Binding a nanobody to a YwqK family antitoxin

A surface that mixes charged and oily groups poses a chemical problem: a binder must cover the hydrophobic parts without stranding nearby charges away from water. The site on this YwqK family antitoxin from Eubacteriales is such a surface, with acidic, basic and aromatic side chains spread over strands, loops and a helical segment. All structures and binding outcomes described here come from computation, and none has been measured.

Target sequence: MERTAIDEAIILKKGINFDNLAFEYCSDRILDNYEENGGKPFTGITYELYDNGRISYYCYYVNGFSEGDFVKFYKDGTIRSISKMKRGKCTEETEWYQDGKIKEKGIYNCGICLSNEKWDEQGNLVYEKVSPTESEMLLIKKLSSVNYE

Starting nanobody sequence: QVQLVESGGGSVQAGGSLRLSCAASGQTRRIAYLGWFRQAPGKEREGVAALDRFGSIRYYADSVKGRFTVSLDNAKNTVYLQMNSLKPEDTALYYCAALRVFSPDGYSPSEYGYWGQGTQVTVSA

The predicted pose of the binder on its target:
């Protein structure tokens, strides 16, 4: 995964602070206002700010669910992580230390971790999951076979 | 914003129980996850337990599984941590924290943006 992001100035200009968004009742879906105030499913980019005014993350949404890049930052503006989102579910994530060394990589399906790798600050691999467990494989098959949309 | 206030800390003998509470106020309808964290003297802050806004469990630390239970009372915007069979190594400052957006690992302190002041738990041998 390439460690690149949309320019902060563009996010601040085109995005919406999450303070102006809301969750739909009994759902993870994001609305552009409270439901009782006529909120509609949000499409666009949202962000939040650190106390120093730098963005802490931005996330793209389509019809109220995260879709595409979910990018988190350290306070100095360097990229902390990039998650690839599909209809509100993370499919892939890479995290870096502040100096740019890789910290973690994960691959996911239906919320189940397929693989994960973690490194320490010296670059040593300190954890590795190369495949799902047998029960996770069965669960993935069940969730995939009932996925009708 | 969101304000978080912990209560229920105290001193107890090993094997005893405590129940922590965290009352959330402010923009609570924008919270995705609530979690309990702890920090012992000289150690890094670590995740203890977390749940989503529907009360579904996301995480328990291995060291507390079977002994601690996290739960949510939506009507009161309050999350609880029931701590049973307490050990001296559970001694720490316990924090409640809130996360407004999805995170795949939702147990890392760095993911949470809103924090309470903490409540002290001390377990005597």
């Amino acid at each position: 995964m390439e460690r690149t992001a949309i320019d902060e100035a563009i996010i601040l200009k085109k995005g919406i602070n999450f303070d102006n968004l809301a969750f739909e009742y009994c759902s993870d879906r994001i609305l552009d206002n409270y439901e009782e105030n006529g909120g509609k499913p949000f499409t666009g980019i949202t962000y939040e700010l650190y106390d120093n005014g730098r963005i802490s993350y931005y996330c793209y949404y389509v019809n109220g669910f995260s879709e595409g890049d979910f990018v988190k930052f350290y306070k100095d503006g360097t990229i902390r992580s990039i998650s690839k989102m599909k209809r509100g579910k993370c499919t892939e994530e890479t995290e870096w230390y502040q100096d740019g060394k890789i910290k973690e990589k994960g691959i996911y399906n239906c919320g189940i971790c397929l693989s994960n790798e973690k490194w320490d600050e010296q670059g040593n691999l300190v954890y590795e999951k190369v495949s799902p467990t047998e029960s996770e494989m069965l669960l993935i098959k069940k969730l995939s076979s009932v996925n009708y949309e | 914003q969101v304000q978080l206030v912990e209560s229920g800390g105290g001193s107890v003998q090993a094997g005893g129980s405590l129940r922590l509470s965290c009352a959330a106020s402010g923009q609570t309808r924008r919270i995705a996850y609530l979690g309990w964290f702890r920090q012992a003297p000289g150690k890094e802050r670590e995740g203890v337990a977390a749940l989503d806004r529907f009360g579904s469990i996301r995480y328990y630390a291995d060291s507390v599984k079977g002994r601690f239970t996290v739960s949510l009372d939506n009507a009161k915007n309050t999350v609880y941590l029931q701590m049973n069979s307490l050990k001296p190594e559970d001694t720490a400052l316990y924090y409640c924290a809130a996360l407004r957006v999805f995170s795949p690992d939702g147990y890392s302190p760095s993911e949470y943006g809103y924090w309470g002041q903490g409540t002290q738990v001390t377990v005597s041998a």

Residues are numbered sequentially along each chain, without an antibody numbering scheme. Every change is made in the nanobody, the binder, and each variant is compared with the template, the best design up to that point. CDR1, CDR2 and CDR3 are the binder's variable loops.

1. R30F, in CDR1, is predicted to impair binding. The arginine hydrogen bonds to the backbone of target D19 and L21 and to Y34, and lies against all three. Phenylalanine cannot donate these bonds, which may contribute, but the variant has no reliable placement from which to read new contacts.

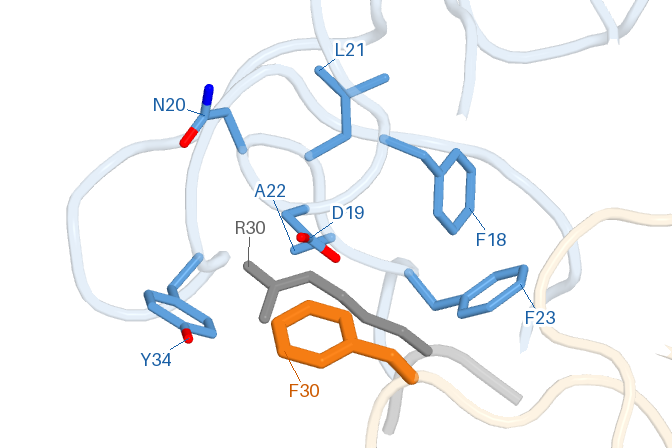
R30F near target D19, L21 and Y34, with the old side chain gray, the new one orange and target residues blue. Here and below, any dashes link polar atoms that lie close in one sampled model; the text goes by what most predictions agree on, which may be fewer bonds.

2. F54S, in CDR2, gives a better predicted binder and becomes the template. Phenylalanine rests on target loop residues C26 and S27, which serine only grazes. Although binder R30 and R53 give up some contacts, binder R29 gains hydrogen bonds to the backbone of target F23 and a salt bridge to E35. The benefit may therefore come from a resettling of the binder.

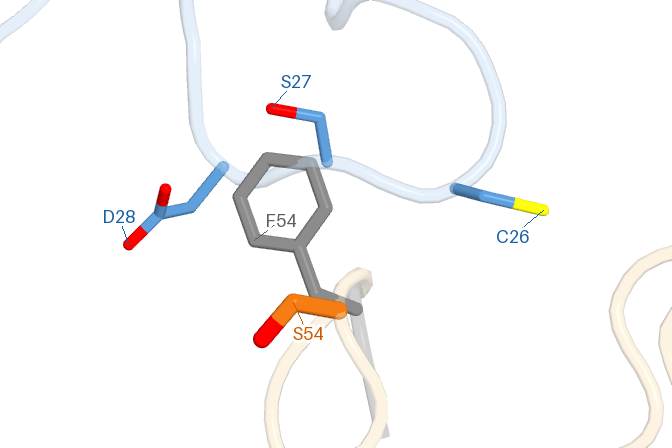
F54S beside target C26, S27 and D28, with the old binder overlaid on the new pose.

3. P104R, in CDR3, is predicted to improve binding and is carried forward. Proline lies against target F70, S83 and C90. Arginine reaches instead to the target's strands at E93 and E104, forming salt bridges with both, and packs against and hydrogen bonds to Y108. A long, positive side chain appears well matched to this acidic patch.

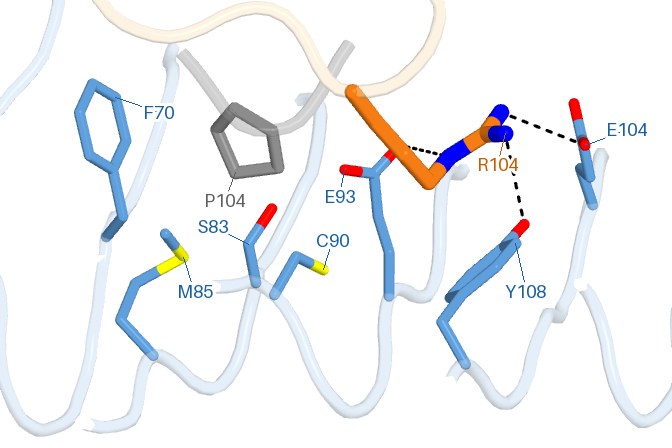
P104R among target F70, C90, E93, E104 and Y108.

4. I31T in CDR1 with D52E in CDR2 leaves predicted binding about the same, so the template stands. Either residue at 31 only brushes target F23. The longer glutamate at 52 reaches a salt bridge with target K89, and binder R53 and S54 gain hydrogen bonds to target D28. However, 52 remains close to the like charge of D28, and the added contacts bring no net advantage.

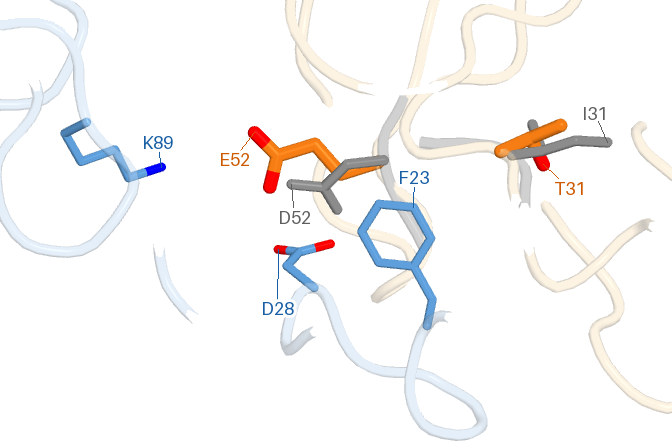
D52E and I31T with target F23, D28 and K89.

5. R29S, R53K and R104F, one in each CDR, together make a far poorer predicted binder. In the template, R29 bonds to the backbone of target F23, packs on Y25 and Y34 and pairs with E35; R53 lies against F23; and R104 pairs with target E93 and E104. The variant cannot be placed with confidence. Removing positive charge from an acidic surface is a plausible cause, but no single change can be blamed.

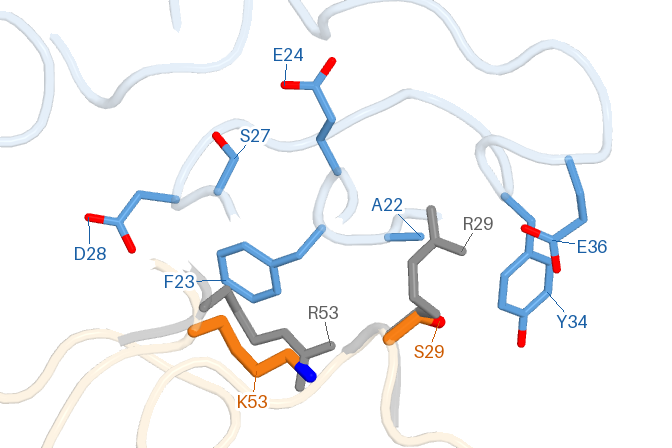
R29S and R53K near target F23, S27, Y34 and E36.

6. R30Y in CDR1 with S54R in CDR2 is predicted to impair binding severely. R30 had bonded to the backbone of target D19 and L21, while S54 scarcely met C26 and D28. Both replacements add bulk, but with no dependable pose their contacts and separate effects are unknown.

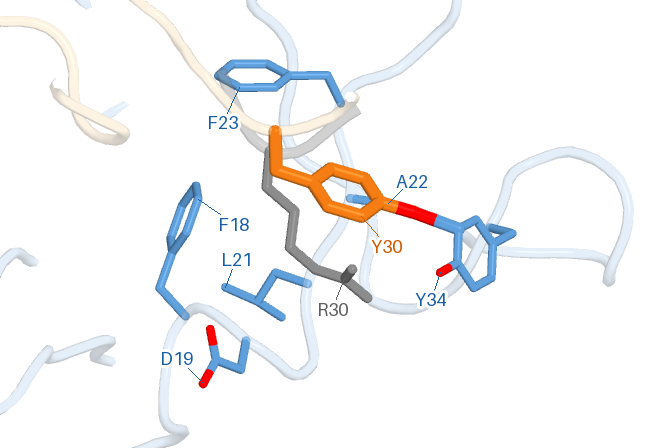
R30Y near target F18, D19, L21 and Y34.

7. With F102P in CDR3, the nanobody is a poorer predicted binder. Phenylalanine covers target F70, M85 and C90, and its backbone hydrogen bonds to K72. Proline makes only glancing contact with Y61 and F70, and binder R29 also loses several contacts. Reduced hydrophobic cover may matter in this template.

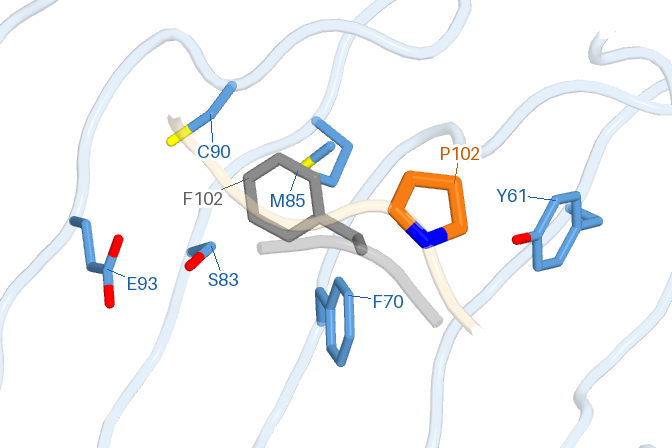
F102P beside target Y61, F70, M85 and C90.

8. S54F, restoring the original CDR2 residue, is predicted to impair binding. The ring again rests on target C26 and S27, and binder R30 recovers contacts with L21 and Y34, but binder R29 loses its bonds to the F23 backbone. This mirrors variant 2 and suggests that, in this setting, the ring's packing comes at a cost to CDR1.

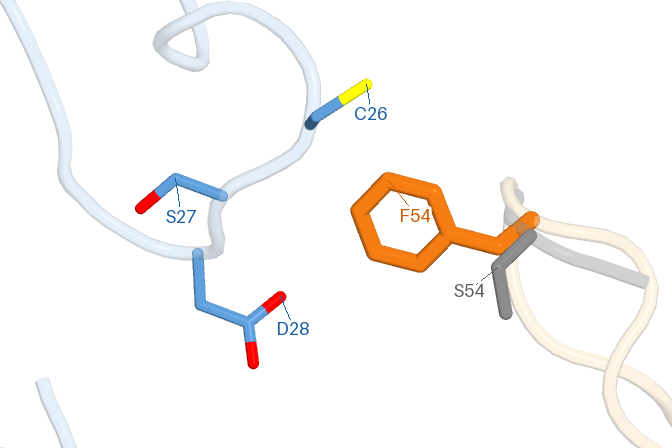
S54F beside target C26, S27 and D28, with the old binder superimposed on the new pose.

9. R100D, in CDR3, yields a much poorer predicted binder. Arginine forms salt bridges with target D19, in the helix, and E48, on a strand. Aspartate would put a negative charge near both, and the likely repulsion fits the absence of any convincing pose.

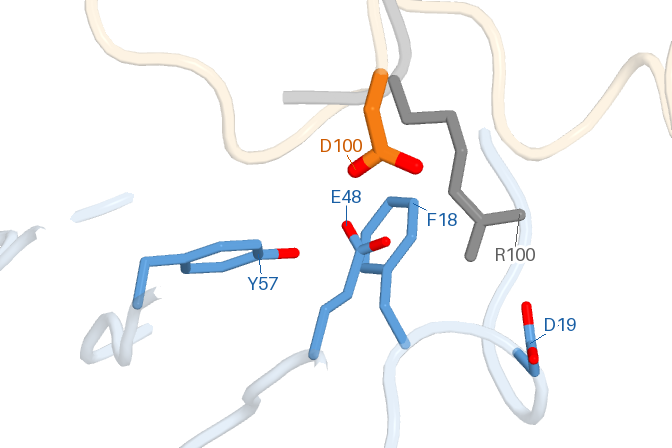
R100D near target F18, D19, E48 and Y57, with the variant overlaid on the earlier design's pose.

10. R30Y alone is predicted to impair binding greatly. The CDR1 arginine's hydrogen bonds to target D19 and L21 are removed, and no trustworthy pose emerges. This change is thus enough to account for variant 6. Taken with R30F, it suggests that an aromatic ring fits poorly here.

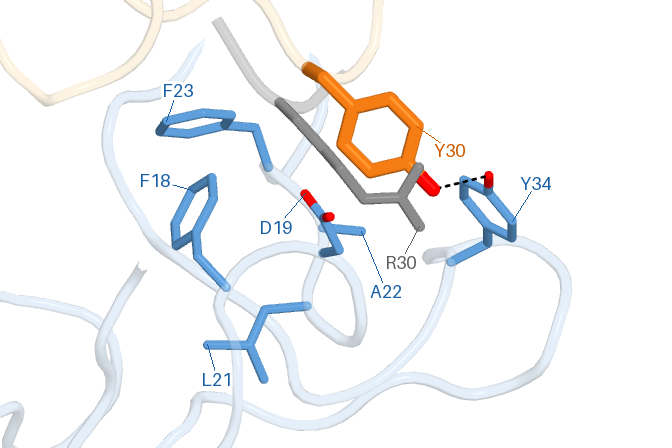
R30Y alongside target D19, L21, F23 and Y34.

11. I31V, in CDR1, makes little difference to predicted binding and is not kept. Valine, like isoleucine, hardly reaches target F23, so trimming this side chain probably removes nothing the interface uses.

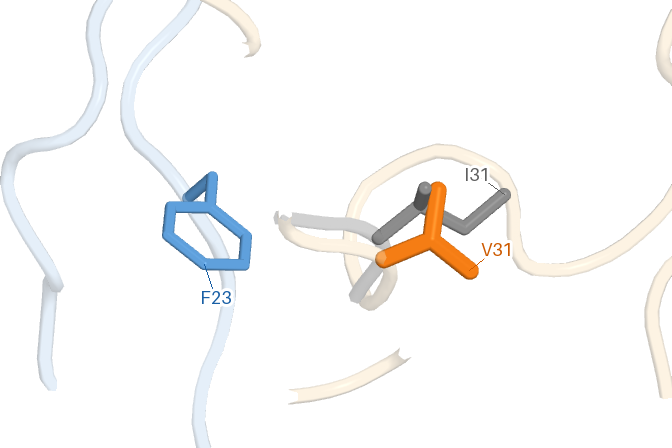
I31V next to target F23.

12. R30S in CDR1 with E111D in CDR3 is predicted to improve binding, and both enter the template. Serine gives up the arginine's bonds to target D19 and L21 and sits against F18, while binder Q1 and Q27 gain contacts with D19. Binder R29 switches its salt bridge from target E35 to E36. The shorter acid at 111 keeps its salt bridges with target K72 and R80. A small residue at 30 may let its neighbours approach, although neither change is tested alone.

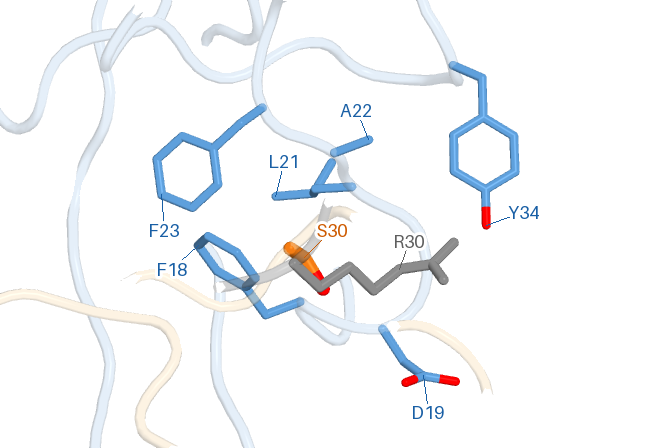
R30S near target F18, D19 and L21.

13. I31L in CDR1 and V101I in CDR3 produce a far poorer predicted binder. Position 31 stays on the fringe of target F23. Isoleucine keeps the valine's packing on target F18, Y57 and F70 and adds Y61, yet hydrogen bonds are lost from binder Q1 to D19, R53 to S27 and Y114 to E48. Extra bulk in this aromatic cluster may displace the binder, but a part for I31L cannot be excluded.

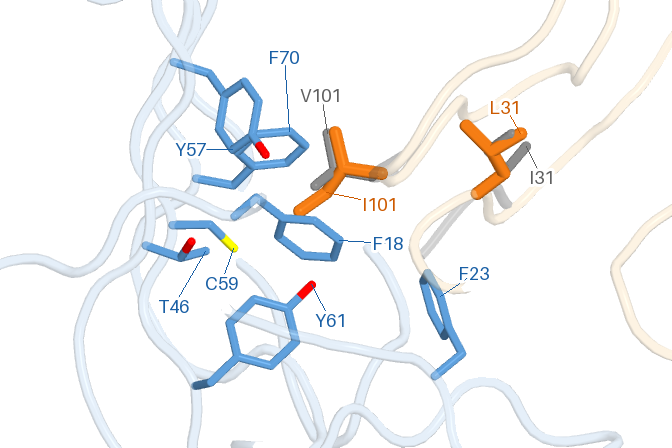
V101I and I31L with target F18, F23, Y57, Y61 and F70.

14. S54F in CDR2, with F102Y and S110Q in CDR3, gives a better predicted binder, and all are carried forward. Tyrosine preserves the packing on target F70, M85 and C90 and the backbone bond to K72, while its hydroxyl can add a hydrogen bond to E93. Glutamine keeps only the backbone bond to target R80. F54 meets target C26, where serine had no lasting contact, and binder R53 gains a bond to the E24 backbone. The credit cannot be divided, but the ring disfavored in variant 8 is evidently acceptable in this setting.

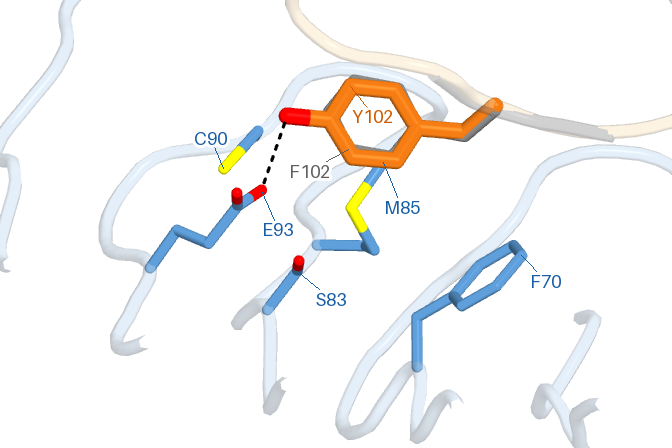
F102Y among target F70, M85, C90 and E93.

15. S30R in CDR1 with R104K in CDR3 is predicted to impair binding sharply. Lysine keeps the contacts with target E93, E104 and Y108. Arginine at 30 regains its bonds to target D19, L21 and Y34, but binder Q1, Q27 and R29 lose hydrogen bonds to D19, L21 and F23, respectively. The large side chain may compete with its neighbours, although lysine could also contribute to the loss.

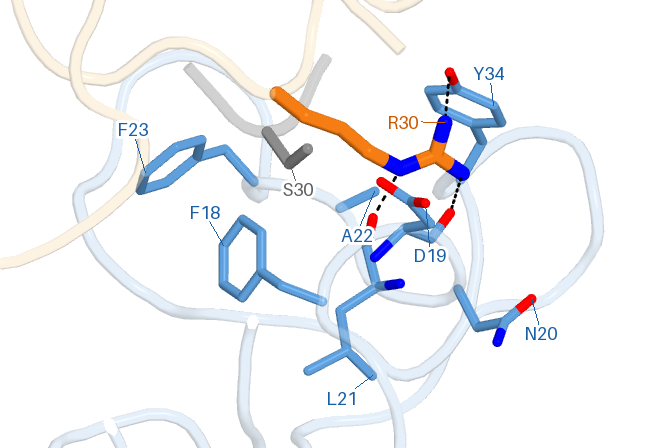
S30R near target F18, D19, L21 and Y34.

16. Y102P with S108T, both in CDR3, leaves predicted binding essentially unchanged, and the template is retained. Proline packs on target F70 and M85 but loses C90 and the bonds to K72 and E93; binder R104 now touches C90. Neither residue at binder position 108 contacts the target steadily. Proline's better packing than in variant 7 may explain why it is tolerated here.

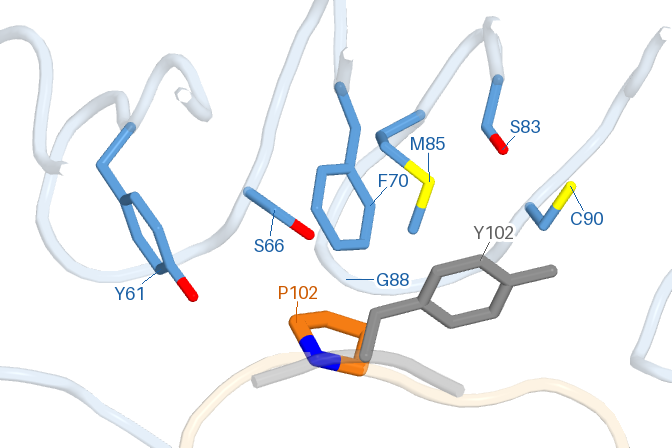
Y102P beside target Y61, F70, M85 and C90.

17. Y102P with D105T, also in CDR3, is neither a better nor a poorer predicted binder, and is not adopted. Proline again keeps target F70 and M85, and position 105 makes no lasting contact before or after. The tyrosine's hydrogen bonds thus seem dispensable, which cautions against crediting them with the gain in variant 14.

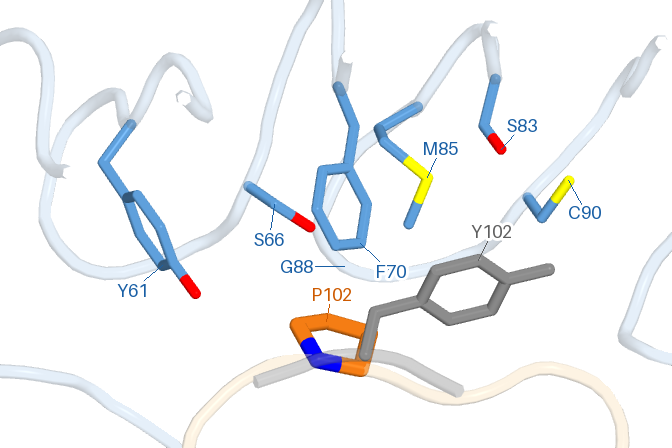
Y102P with target F70, S83, M85 and C90.

The best design overall is variant 14, a far better predicted binder than the start, with a confidently modelled interface. It carries R30S, F102Y, P104R, S110Q and E111D, while position 54 has returned to phenylalanine.

Final nanobody sequence: QVQLVESGGGSVQAGGSLRLSCAASGQTRSIAYLGWFRQAPGKEREGVAALDRFGSIRYYADSVKGRFTVSLDNAKNTVYLQMNSLKPEDTALYYCAALRVYSRDGYSPQDYGYWGQGTQVTVSA

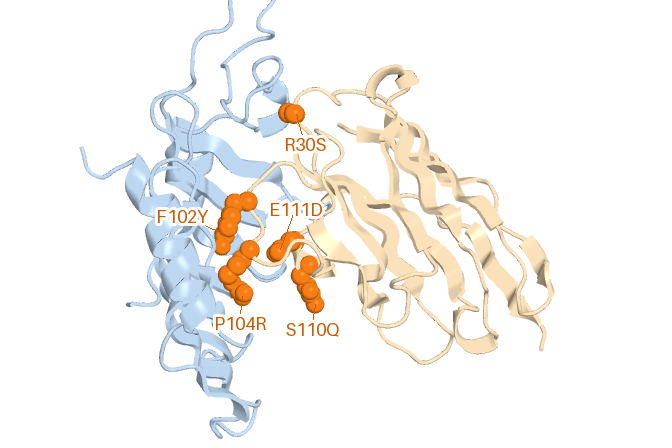
The whole final complex, with the target pale blue, the binder pale orange and side chains that differ from the start as orange spheres.

For this target, the predictions favor complementary charges around a closely fitted hydrophobic centre. Binder R100 pairs with target D19 and E48, binder R104 with target E93 and E104, and an acid at binder 111 with target K72 and R80. Between them, binder V101 fits target F18, Y57 and F70, and position 102 needs to cover F70 and M85, as tyrosine does and proline can in some settings. Along the target's loop, binder R29 and R53 supply packing and backbone hydrogen bonds, and a small residue at 30 accompanies the best designs. The preference at 54 depends on the rest of the binder. The predictions disfavor an aromatic ring at 30 and an acid at 100. Less certainly, since these changes came in combinations, they also argue against enlarging 101, restoring arginine at 30 and replacing the arginines at 29, 53 and 104.